# Reading a Minibinder Interface on L-Lactate Dehydrogenase

A tryptophan stands at the center of this site, offering a broad, greasy aromatic surface to anything that docks there. It belongs to L-lactate dehydrogenase (cytochrome) from Pseudomonadota, a flavin enzyme that oxidizes lactate to pyruvate. The binder was a 66-residue helical miniprotein. All structures and binding effects described here are computed estimates, and only experiments could confirm them.

Target sequence: MDRGGARRLSRAATVDDYRQLARKRLPSFLFHYVDGAAGDERTARANLSDLANVELRQRTMINVGSVSTETTVLGQAMKMPVGLGPVGLAGLMARRGEVQAFAAAREAGIPFCLSTLGVCSLEEVSEAAGEAPWFQLYHFRDKHVMAELLSRTREAGVRVLVLTVDVPVSGIRHRDRRHGLTGTIWDHAPQVLSRPRWCWDVAMNGRPLVFGSIARSVPSATKLGDFWGWLSRNFDPTLDLEAVAAVCESWQGPVIVKGIMSRHDARKALDAGASGIVVSNHGGRQLDGVSSSITVLQNIVSEVDGKVPVLFDGGIRSGLDVVRALTVGADMCLLGRAWTFALAAGGKAGLSQFLTDLQAQIANAMALTGAVRVGDLKIAPP

Starting binder sequence: FYEELMTEDAGKLPSDVRDFYRRYQRFKRRGRGSSELLDEVMRGFVENPEVLETILEMVVRIPHIF

Predicted starting complex, target first:
Amino acid sequence: MDRGGARRLSRAATVDDYRQLARKRLPSFLFHYVDGAAGDERTARANLSDLANVELRQRTMINVGSVSTETTVLGQAMKMPVGLGPVGLAGLMARRGEVQAFAAAREAGIPFCLSTLGVCSLEEVSEAAGEAPWFQLYHFRDKHVMAELLSRTREAGVRVLVLTVDVPVSGIRHRDRRHGLTGTIWDHAPQVLSRPRWCWDVAMNGRPLVFGSIARSVPSATKLGDFWGWLSRNFDPTLDLEAVAAVCESWQGPVIVKGIMSRHDARKALDAGASGIVVSNHGGRQLDGVSSSITVLQNIVSEVDGKVPVLFDGGIRSGLDVVRALTVGADMCLLGRAWTFALAAGGKAGLSQFLTDLQAQIANAMALTGAVRVGDLKIAPP
Amino acid sequence: FYEELMTEDAGKLPSDVRDFYRRYQRFKRRGRGSSELLDEVMRGFVENPEVLETILEMVVRIPHIF
């Protein structure tokens, strides 16, 4: 990173500042892949606006001299109630991006959840860190691939499995079509070649560019392009409650079920054996027109009734947003786009800066609302 | 600059990485749009033509993921 780039990164204060840096660093198809959402992107915008409208209550004349952002979820202590949620293809955003992200998360004392569709394999990420991340699992039709993934996940020492249930089919994303699907491959060369740092760092020095966790299980596939056909055939639209229960039974540890948007589905996940759930509409990337995740959170928290942790994602952009979600009843938040933009903007250094600032923002919002521990937020509902 | 590289030869797109590199070298001799980093990237693509082609195929294919 040159001196001008280092100064711009150090001045990033908000997620949108990281987003603008990411826009300049990434080829446009990758930027719009991260930034875009399903349909007319109404649900993605509602996630942001509805979360921002959660009113916090200022409290004064309370001793907030020793605020702690620490919490424990599923027996794991963490320095703030935040984790890096699963994001596919993070190794296209920065050189070996999943390795860098877990390194930043470990320094910040929070979990990182590696996606099945990461560029770096589970083994690469685990070996680099000296410990395993959380692992996000997609349910594939191919039973041998599924069994092999679960076996490798267990052998790597993964404790927490995150089963995603909101992708029976791909969401329709108009922005991806606009930015990637026309003409010959040479029509798209300007967007790539105008990003020479990305070409150097990722295209040349971030190889291999594969789906590292599934590459061994699909030996006929040696490039990302080979995997597209396999993926389209292997996402499982028949995933049902019995399949979820089977995963929960076969996994010898906690399973978090991700993609819950109703009390009914929360109950089903608990009945299937989930050790936690994530209230999530997949960042508005699946069905455009559903409610924002924040507007359904309280009802789901009530249904779960403290039996398992309730995690939350969708529109988190600041420490205020984390406190907003916790006040409504979440036990912790997962970040998606926010950490991806920070990683794209400055790699591990950008992500570490963002996480440091995020923790300070959470502590600040806790103090100004009179909360000295994370648990205090739940006692004083909005 | 990059759009001009793409249409330098009577509006024809490059036929391959080597053709694109020849266009870049002509622009560089005219003092246009060059840096040491871009020079290294362009040499890397000529020496490893499959890299650029793989990336450009991702541009076409990534909208089909999920």

The tryptophan is target Trp186. In the starting model, binder residues Met6, Pro14, Val17, Phe20, Leu52 and Leu56 gathered around it. Nearby, binder Leu37, Glu40 and Val41 lay against target Trp200. At the far end, binder Phe66 sat among target Leu117, Tyr138, Val167, Ser170 and Phe235. Each design below was compared with the baseline, meaning the best design so far.

## 1. V17G + L52F

This design changed helix 2 and helix 4 of the binder together. With V17G + L52F introduced, the predicted verdict for binding was impairment, so the baseline stayed as it was.

Val17 and Leu52 had both packed against target Trp186. The variant's placement was too uncertain to read new contacts. Glycine has no side chain to cover the tryptophan, which may have contributed, but the two changes were not separated.

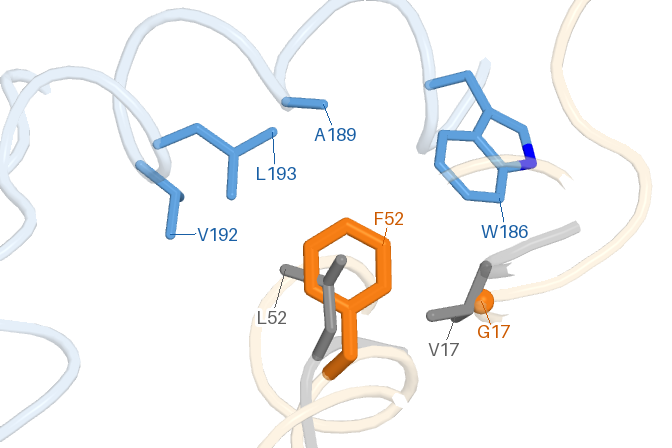
V17G + L52F in close-up, with the old side chains gray, the new ones orange, and target residues including Trp186 and Leu193 blue. Dashes in these pictures mark polar contacts in a single prediction; the description keeps to bonds found in a majority of the models.

## 2. R61Y

The single change here was R61Y, near the end of helix 4. Per the model, binding moved upward relative to the baseline, and R61Y was carried forward.

Arg61 had rested on target Trp228; Tyr61 kept that contact and added Gly225. An aromatic ring probably suits this tryptophan better than a charged chain. Elsewhere, Leu56 gained target His188, while Ile62 lost Leu89, Pro63 lost Leu181 and Ile65 lost Trp228.

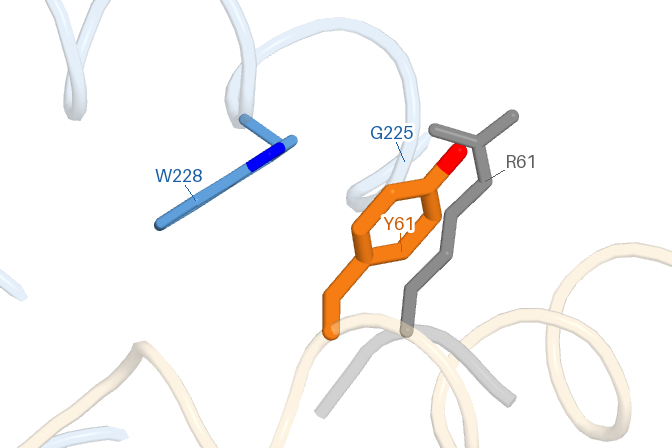
R61Y in close-up, with target residues Gly225 and Trp228.

## 3. T54A + I55W + L56Y + M58F

Four neighboring positions on helix 4 changed at once: T54A + I55W + L56Y + M58F. Taken as a set, they were predicted to bind the target far less tightly than the baseline, which was kept.

In the baseline, Thr54 touched target Lys223, Ile55 packed on Val192, Trp198 and Ala203, Leu56 covered Ile185, Trp186, His188, Ala189 and Val192, and Met58 met Phe29 and Leu224. None of the replacements could be placed reliably. Three of them were bulky aromatics, perhaps too much new volume for a closely packed surface, though no single change can be blamed.

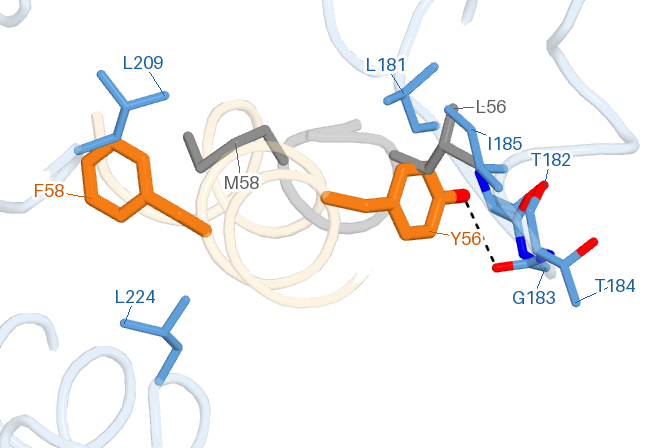
L56Y + M58F in close-up, with target residues including Ile185, Leu209 and Leu224.

## 4. M6L + V41F + L52F + I65D

This variant spread its changes over helices 1, 3 and 4 and the C-terminal loop: M6L + V41F + L52F + I65D. The model's verdict was strongly destabilizing for binding, and the baseline stood.

Met6 had packed on target Trp186, Ala189 and Pro190, Val41 on Pro196, Cys199 and Trp200, and Leu52 on Trp186. Ile65 had packed on Phe211 while its backbone hydrogen-bonded to Arg173. The new contacts could not be resolved. I65D put a charge where a greasy side chain had met a phenylalanine, a plausible but unisolated cost.

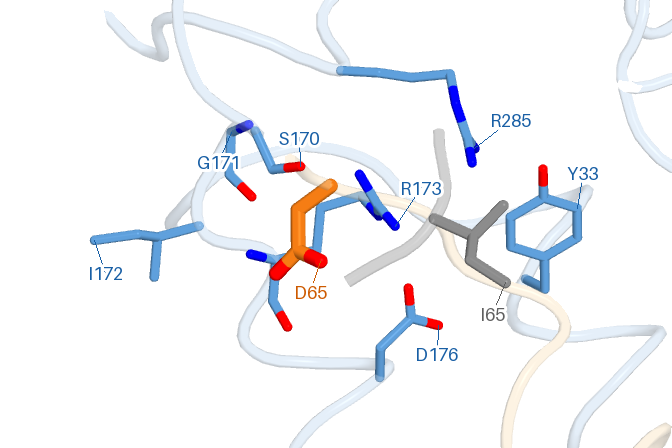
I65D laid onto the earlier design's pose, with target residues including Tyr33, Arg173 and Asp176.

## 5. S15Y + E57Y + M58E + F66M

Here the changes were S15Y + E57Y + M58E + F66M, in two loops and helix 4. Together they made predicted binding much weaker, so none was kept.

Ser15 had only grazed target Trp186. Glu57 had packed on Ile185 and formed a salt bridge with Lys223, Met58 had met Phe29 and Leu224, and Phe66 had filled its pocket while its backbone hydrogen-bonded to Tyr33. The variant had no dependable pose. M58E placed a charge against two hydrophobic residues, and E57Y removed the salt-bridge partner; either may have hurt.

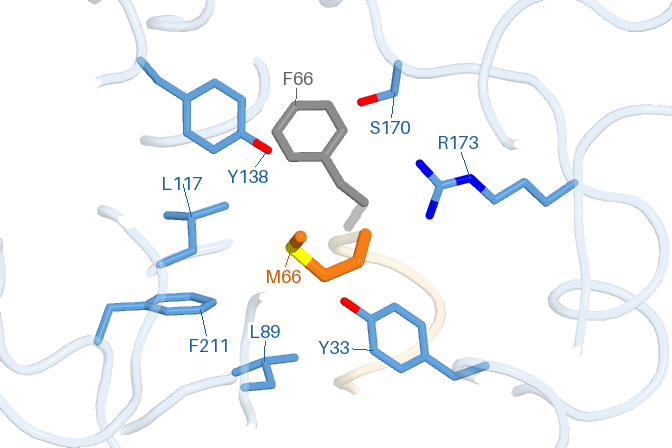
F66M in close-up, with target residues including Tyr33, Leu117, Tyr138 and Ser170.

## 6. F20Y + I55P + L56I + E57M

This design combined F20Y on helix 2 with I55P + L56I + E57M on helix 4. With these introduced, the predicted verdict was severe impairment, and the baseline was unchanged.

Phe20 had packed on target Leu193, Ile55 on Val192, Trp198 and Ala203, and Leu56 on the surface around Trp186. Glu57 had bridged to Lys223. No new contact could be assigned with confidence. Proline commonly disrupts a helix, so I55P is a reasonable suspect, but only a suspect.

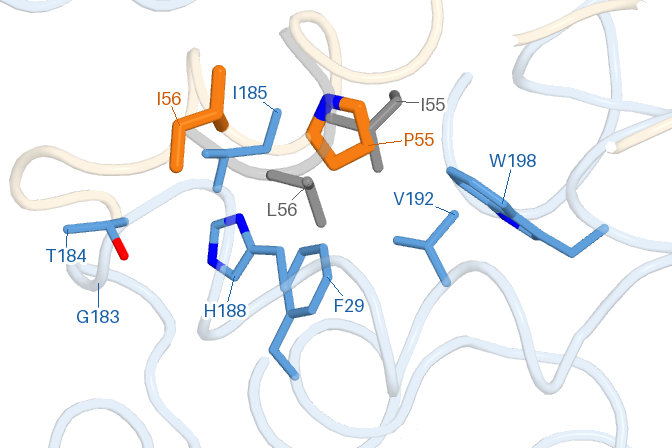
I55P + L56I in close-up, with target residues including Ile185, His188, Val192 and Trp198.

## 7. L13P + E40R

Two changes came together: L13P in the loop before helix 2 and E40R on helix 3. Per the model, binding moved upward relative to the baseline, and both were carried forward.

Leu13 had lightly touched target Thr184 and Asp187; Pro13 kept only a light touch on Asp187. Residue 40 packed on Trp200 before and after, and binder Asn48 gained a hydrogen bond to Arg207. These modest shifts do not show which change mattered.

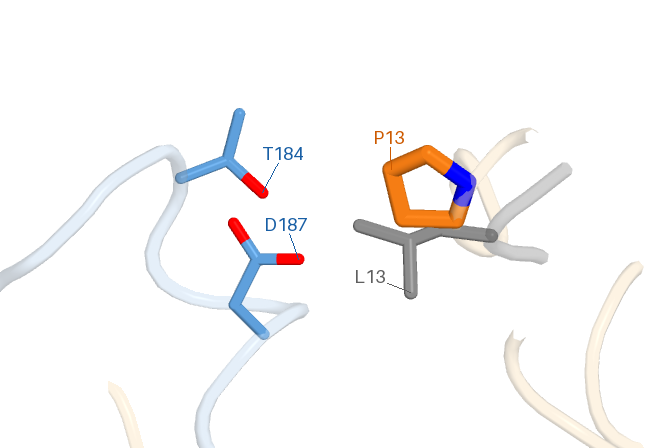
L13P in close-up, with target residues Thr184 and Asp187.

## 8. P14M

The one change was P14M, in the same loop. Taken alone, this variant was predicted to bind about as tightly as the baseline, which was retained.

Pro14 had barely met target Trp186, whereas Met14 packed on it properly, and the backbone of Ser15 gained a hydrogen bond to Trp186. Against that, Asn48 lost its hydrogen bond to Arg207. The gains and the loss may have offset each other.

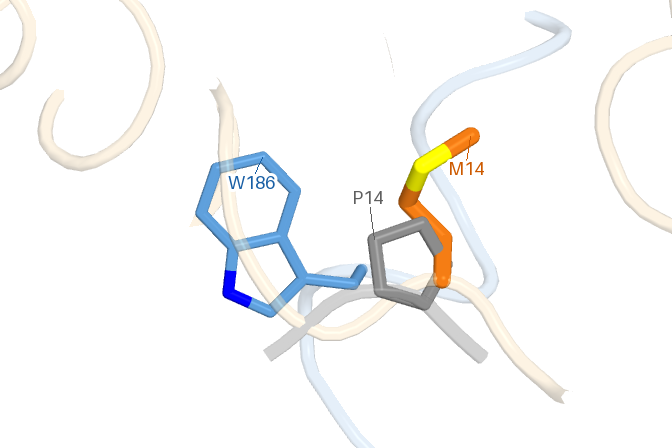
P14M in close-up, with target residue Trp186.

## 9. Y2F + H64F

This design carried Y2F on helix 1 and H64F near the end of helix 4. The model's verdict was neutral for binding, and the baseline kept Tyr2 and His64.

Tyr2 had packed on target Pro190, Leu193 and Ser194, with its side chain hydrogen-bonded to the backbone of Leu193. Phe2 kept the packing without that bond. Residue 64 stayed on Trp228, and Glu57 regained contact with Ile185. The preserved packing fits the flat result, suggesting that the lost hydrogen bond mattered little.

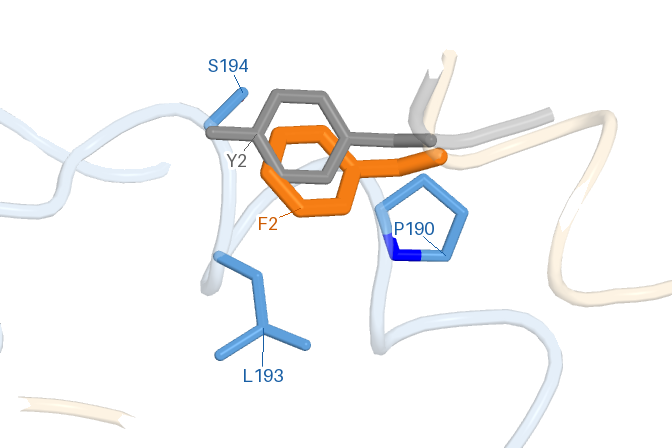
Y2F in close-up, with target residues Pro190, Leu193 and Ser194.

## 10. L38R + V51A + M58G + V59A

One helix 3 change joined three on helix 4: L38R + V51A + M58G + V59A. Together they made predicted binding weaker, and the baseline held.

Arg38 packed on target Pro196, which Leu38 had only brushed. But Ala51 kept Arg207 and lost Ala203 and Met204, Gly58 lost Leu224 and barely reached Phe29, and Ala59 lost Gly180. Asn48 also lost its bond to Arg207. Small gains by Ile55 and Ile62 did not make up for this. The shorter side chains probably left hydrophobic surface uncovered.

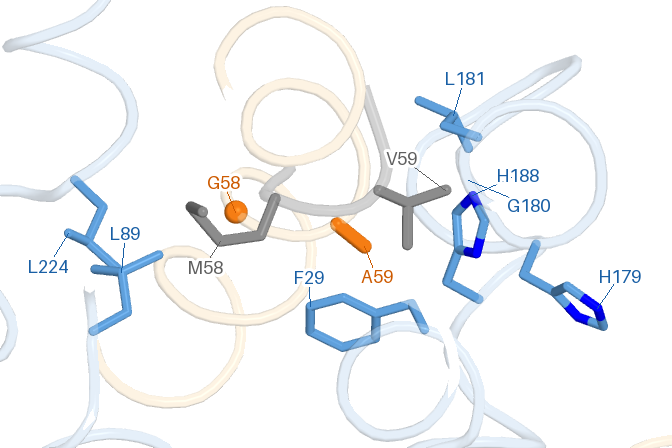
M58G + V59A in close-up, with target residues including Phe29, Gly180, His188 and Leu224.

## 11. L52R + M58F

The changes were L52R + M58F, both on helix 4. With them introduced, the predicted verdict was a large impairment, and neither was kept.

Leu52 had packed on target Trp186, while Arg52 found no stable partner. Phe58 held Phe29 and Leu224 and added Leu92. Phe45 shifted, losing Cys199 and Met204 and gaining Ile185. A charged side chain facing this greasy patch is the likelier problem, though the pair was not split.

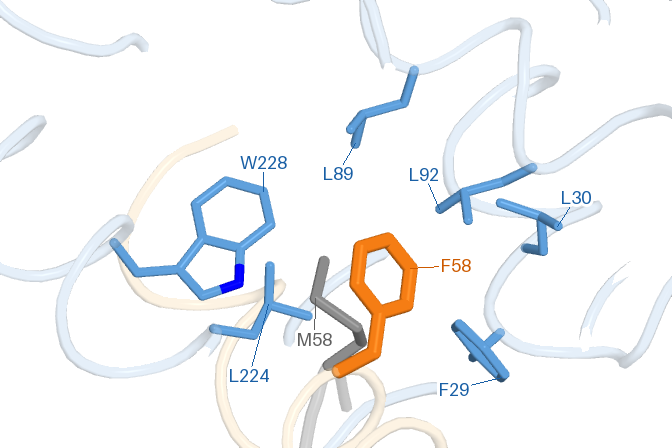
M58F in close-up, with target residues including Phe29, Leu92 and Leu224.

## 12. M6A + V17L + F20L + V59Y

This set touched helices 1, 2 and 4: M6A + V17L + F20L + V59Y. Per the model, binding moved sharply upward relative to the baseline, and all four were carried forward.

Ala6 still packed on target Pro190 and Leu17 on Trp186. Leu20 traded Trp186 for Ala189 while keeping Leu193. Tyr59 held Phe29, Gly180 and His188, added Leu181 and Val192, and gained a backbone-to-backbone hydrogen bond with Leu181. Tyr2 lost its hydrogen bond to Leu193. The larger aromatic at 59 brought the most new contact, but the credit belongs to the set.

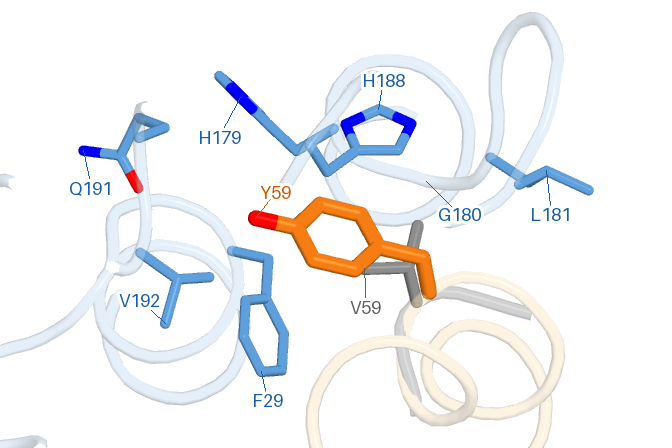
V59Y in close-up, with target residues including Phe29, Leu181, His188 and Val192.

## 13. P13F + Y59Q

Two newly relevant positions changed again: P13F in the loop and Y59Q on helix 4. As a pair, they were predicted to bind far less tightly than the baseline, which stayed in place.

Phe13 still packed on target Asp187. Gln59 formed hydrogen bonds to His188 and Gln191, but lost the packing on Leu181 and Val192 and the backbone bond to Leu181. Polar contacts may not have repaid the lost aromatic surface, though P13F could also have contributed.

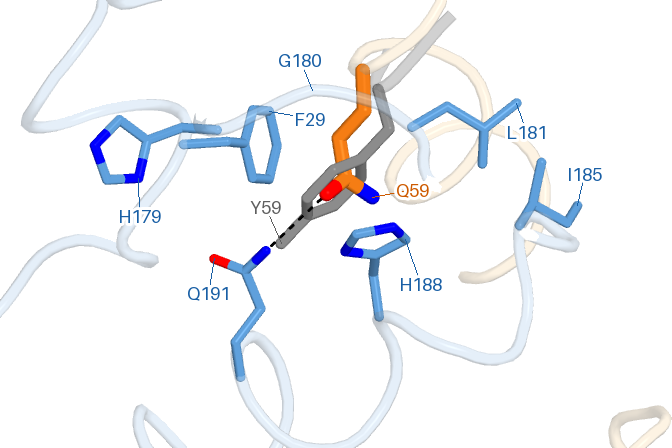
Y59Q in close-up, with target residues including Phe29, Leu181, His188 and Gln191.

## 14. F45W

The single change was F45W, on helix 3. The model's verdict was strongly destabilizing for binding, so Phe45 remained.

Phe45 had packed on target Leu193, Cys199, Ala203 and Met204. Trp45 could not be placed with confidence. The larger ring system may simply not fit the space that phenylalanine filled.

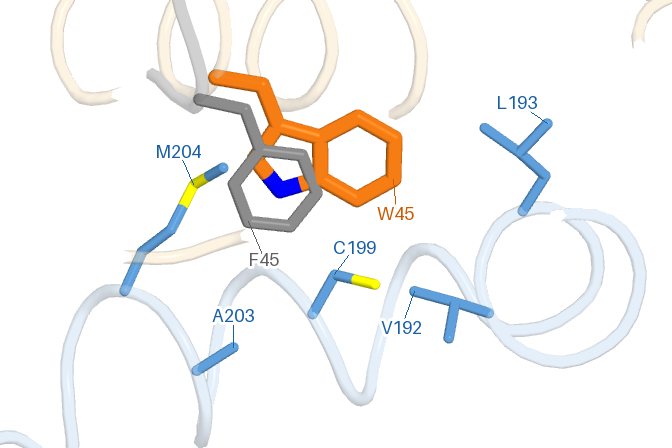
F45W in close-up, with target residues Leu193, Cys199, Ala203 and Met204 among those drawn.

## The best design and what the site favors

The best design was the one reached with M6A + V17L + F20L + V59Y, which also carried R61Y and L13P + E40R. It was predicted to bind far better than the start.

Final binder sequence: FYEELATEDAGKPPSDLRDLYRRYQRFKRRGRGSSELLDRVMRGFVENPEVLETILEMYVYIPHIF

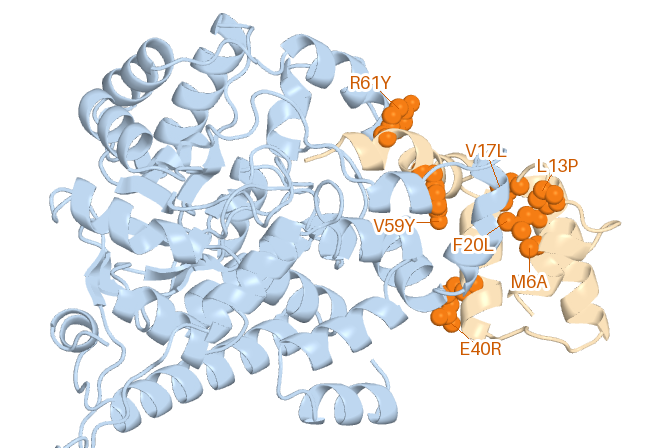
The whole final complex, with the target pale blue, the binder pale orange, and the side chains that differ from the start shown as orange spheres.

The predictions favor a binder that covers target Trp186 and its neighbors with medium-sized hydrophobic side chains: leucine at binder positions 17, 52 and 56, with leucine at 20 reaching Ala189 and Leu193. Every change tried at 52 or 56 sat in a losing set, though never alone.

Phe45 has the clearest support, since tryptophan there failed by itself. Tyr61 is similarly well supported against target Trp228. Tyr59 looks valuable beside Phe29, Leu181 and His188, but its evidence comes from combined changes.

Met58, Ile55, Ile65 and Phe66 are best left hydrophobic and unchanged, and Glu57 kept near target Lys223, again with the doubt that grouped changes bring. Positions 2 and 14 appear more forgiving. What the predictions advise against is charge facing the greasy patches, side chains cut down to glycine or alanine along helix 4, and extra bulk where the packing is already close.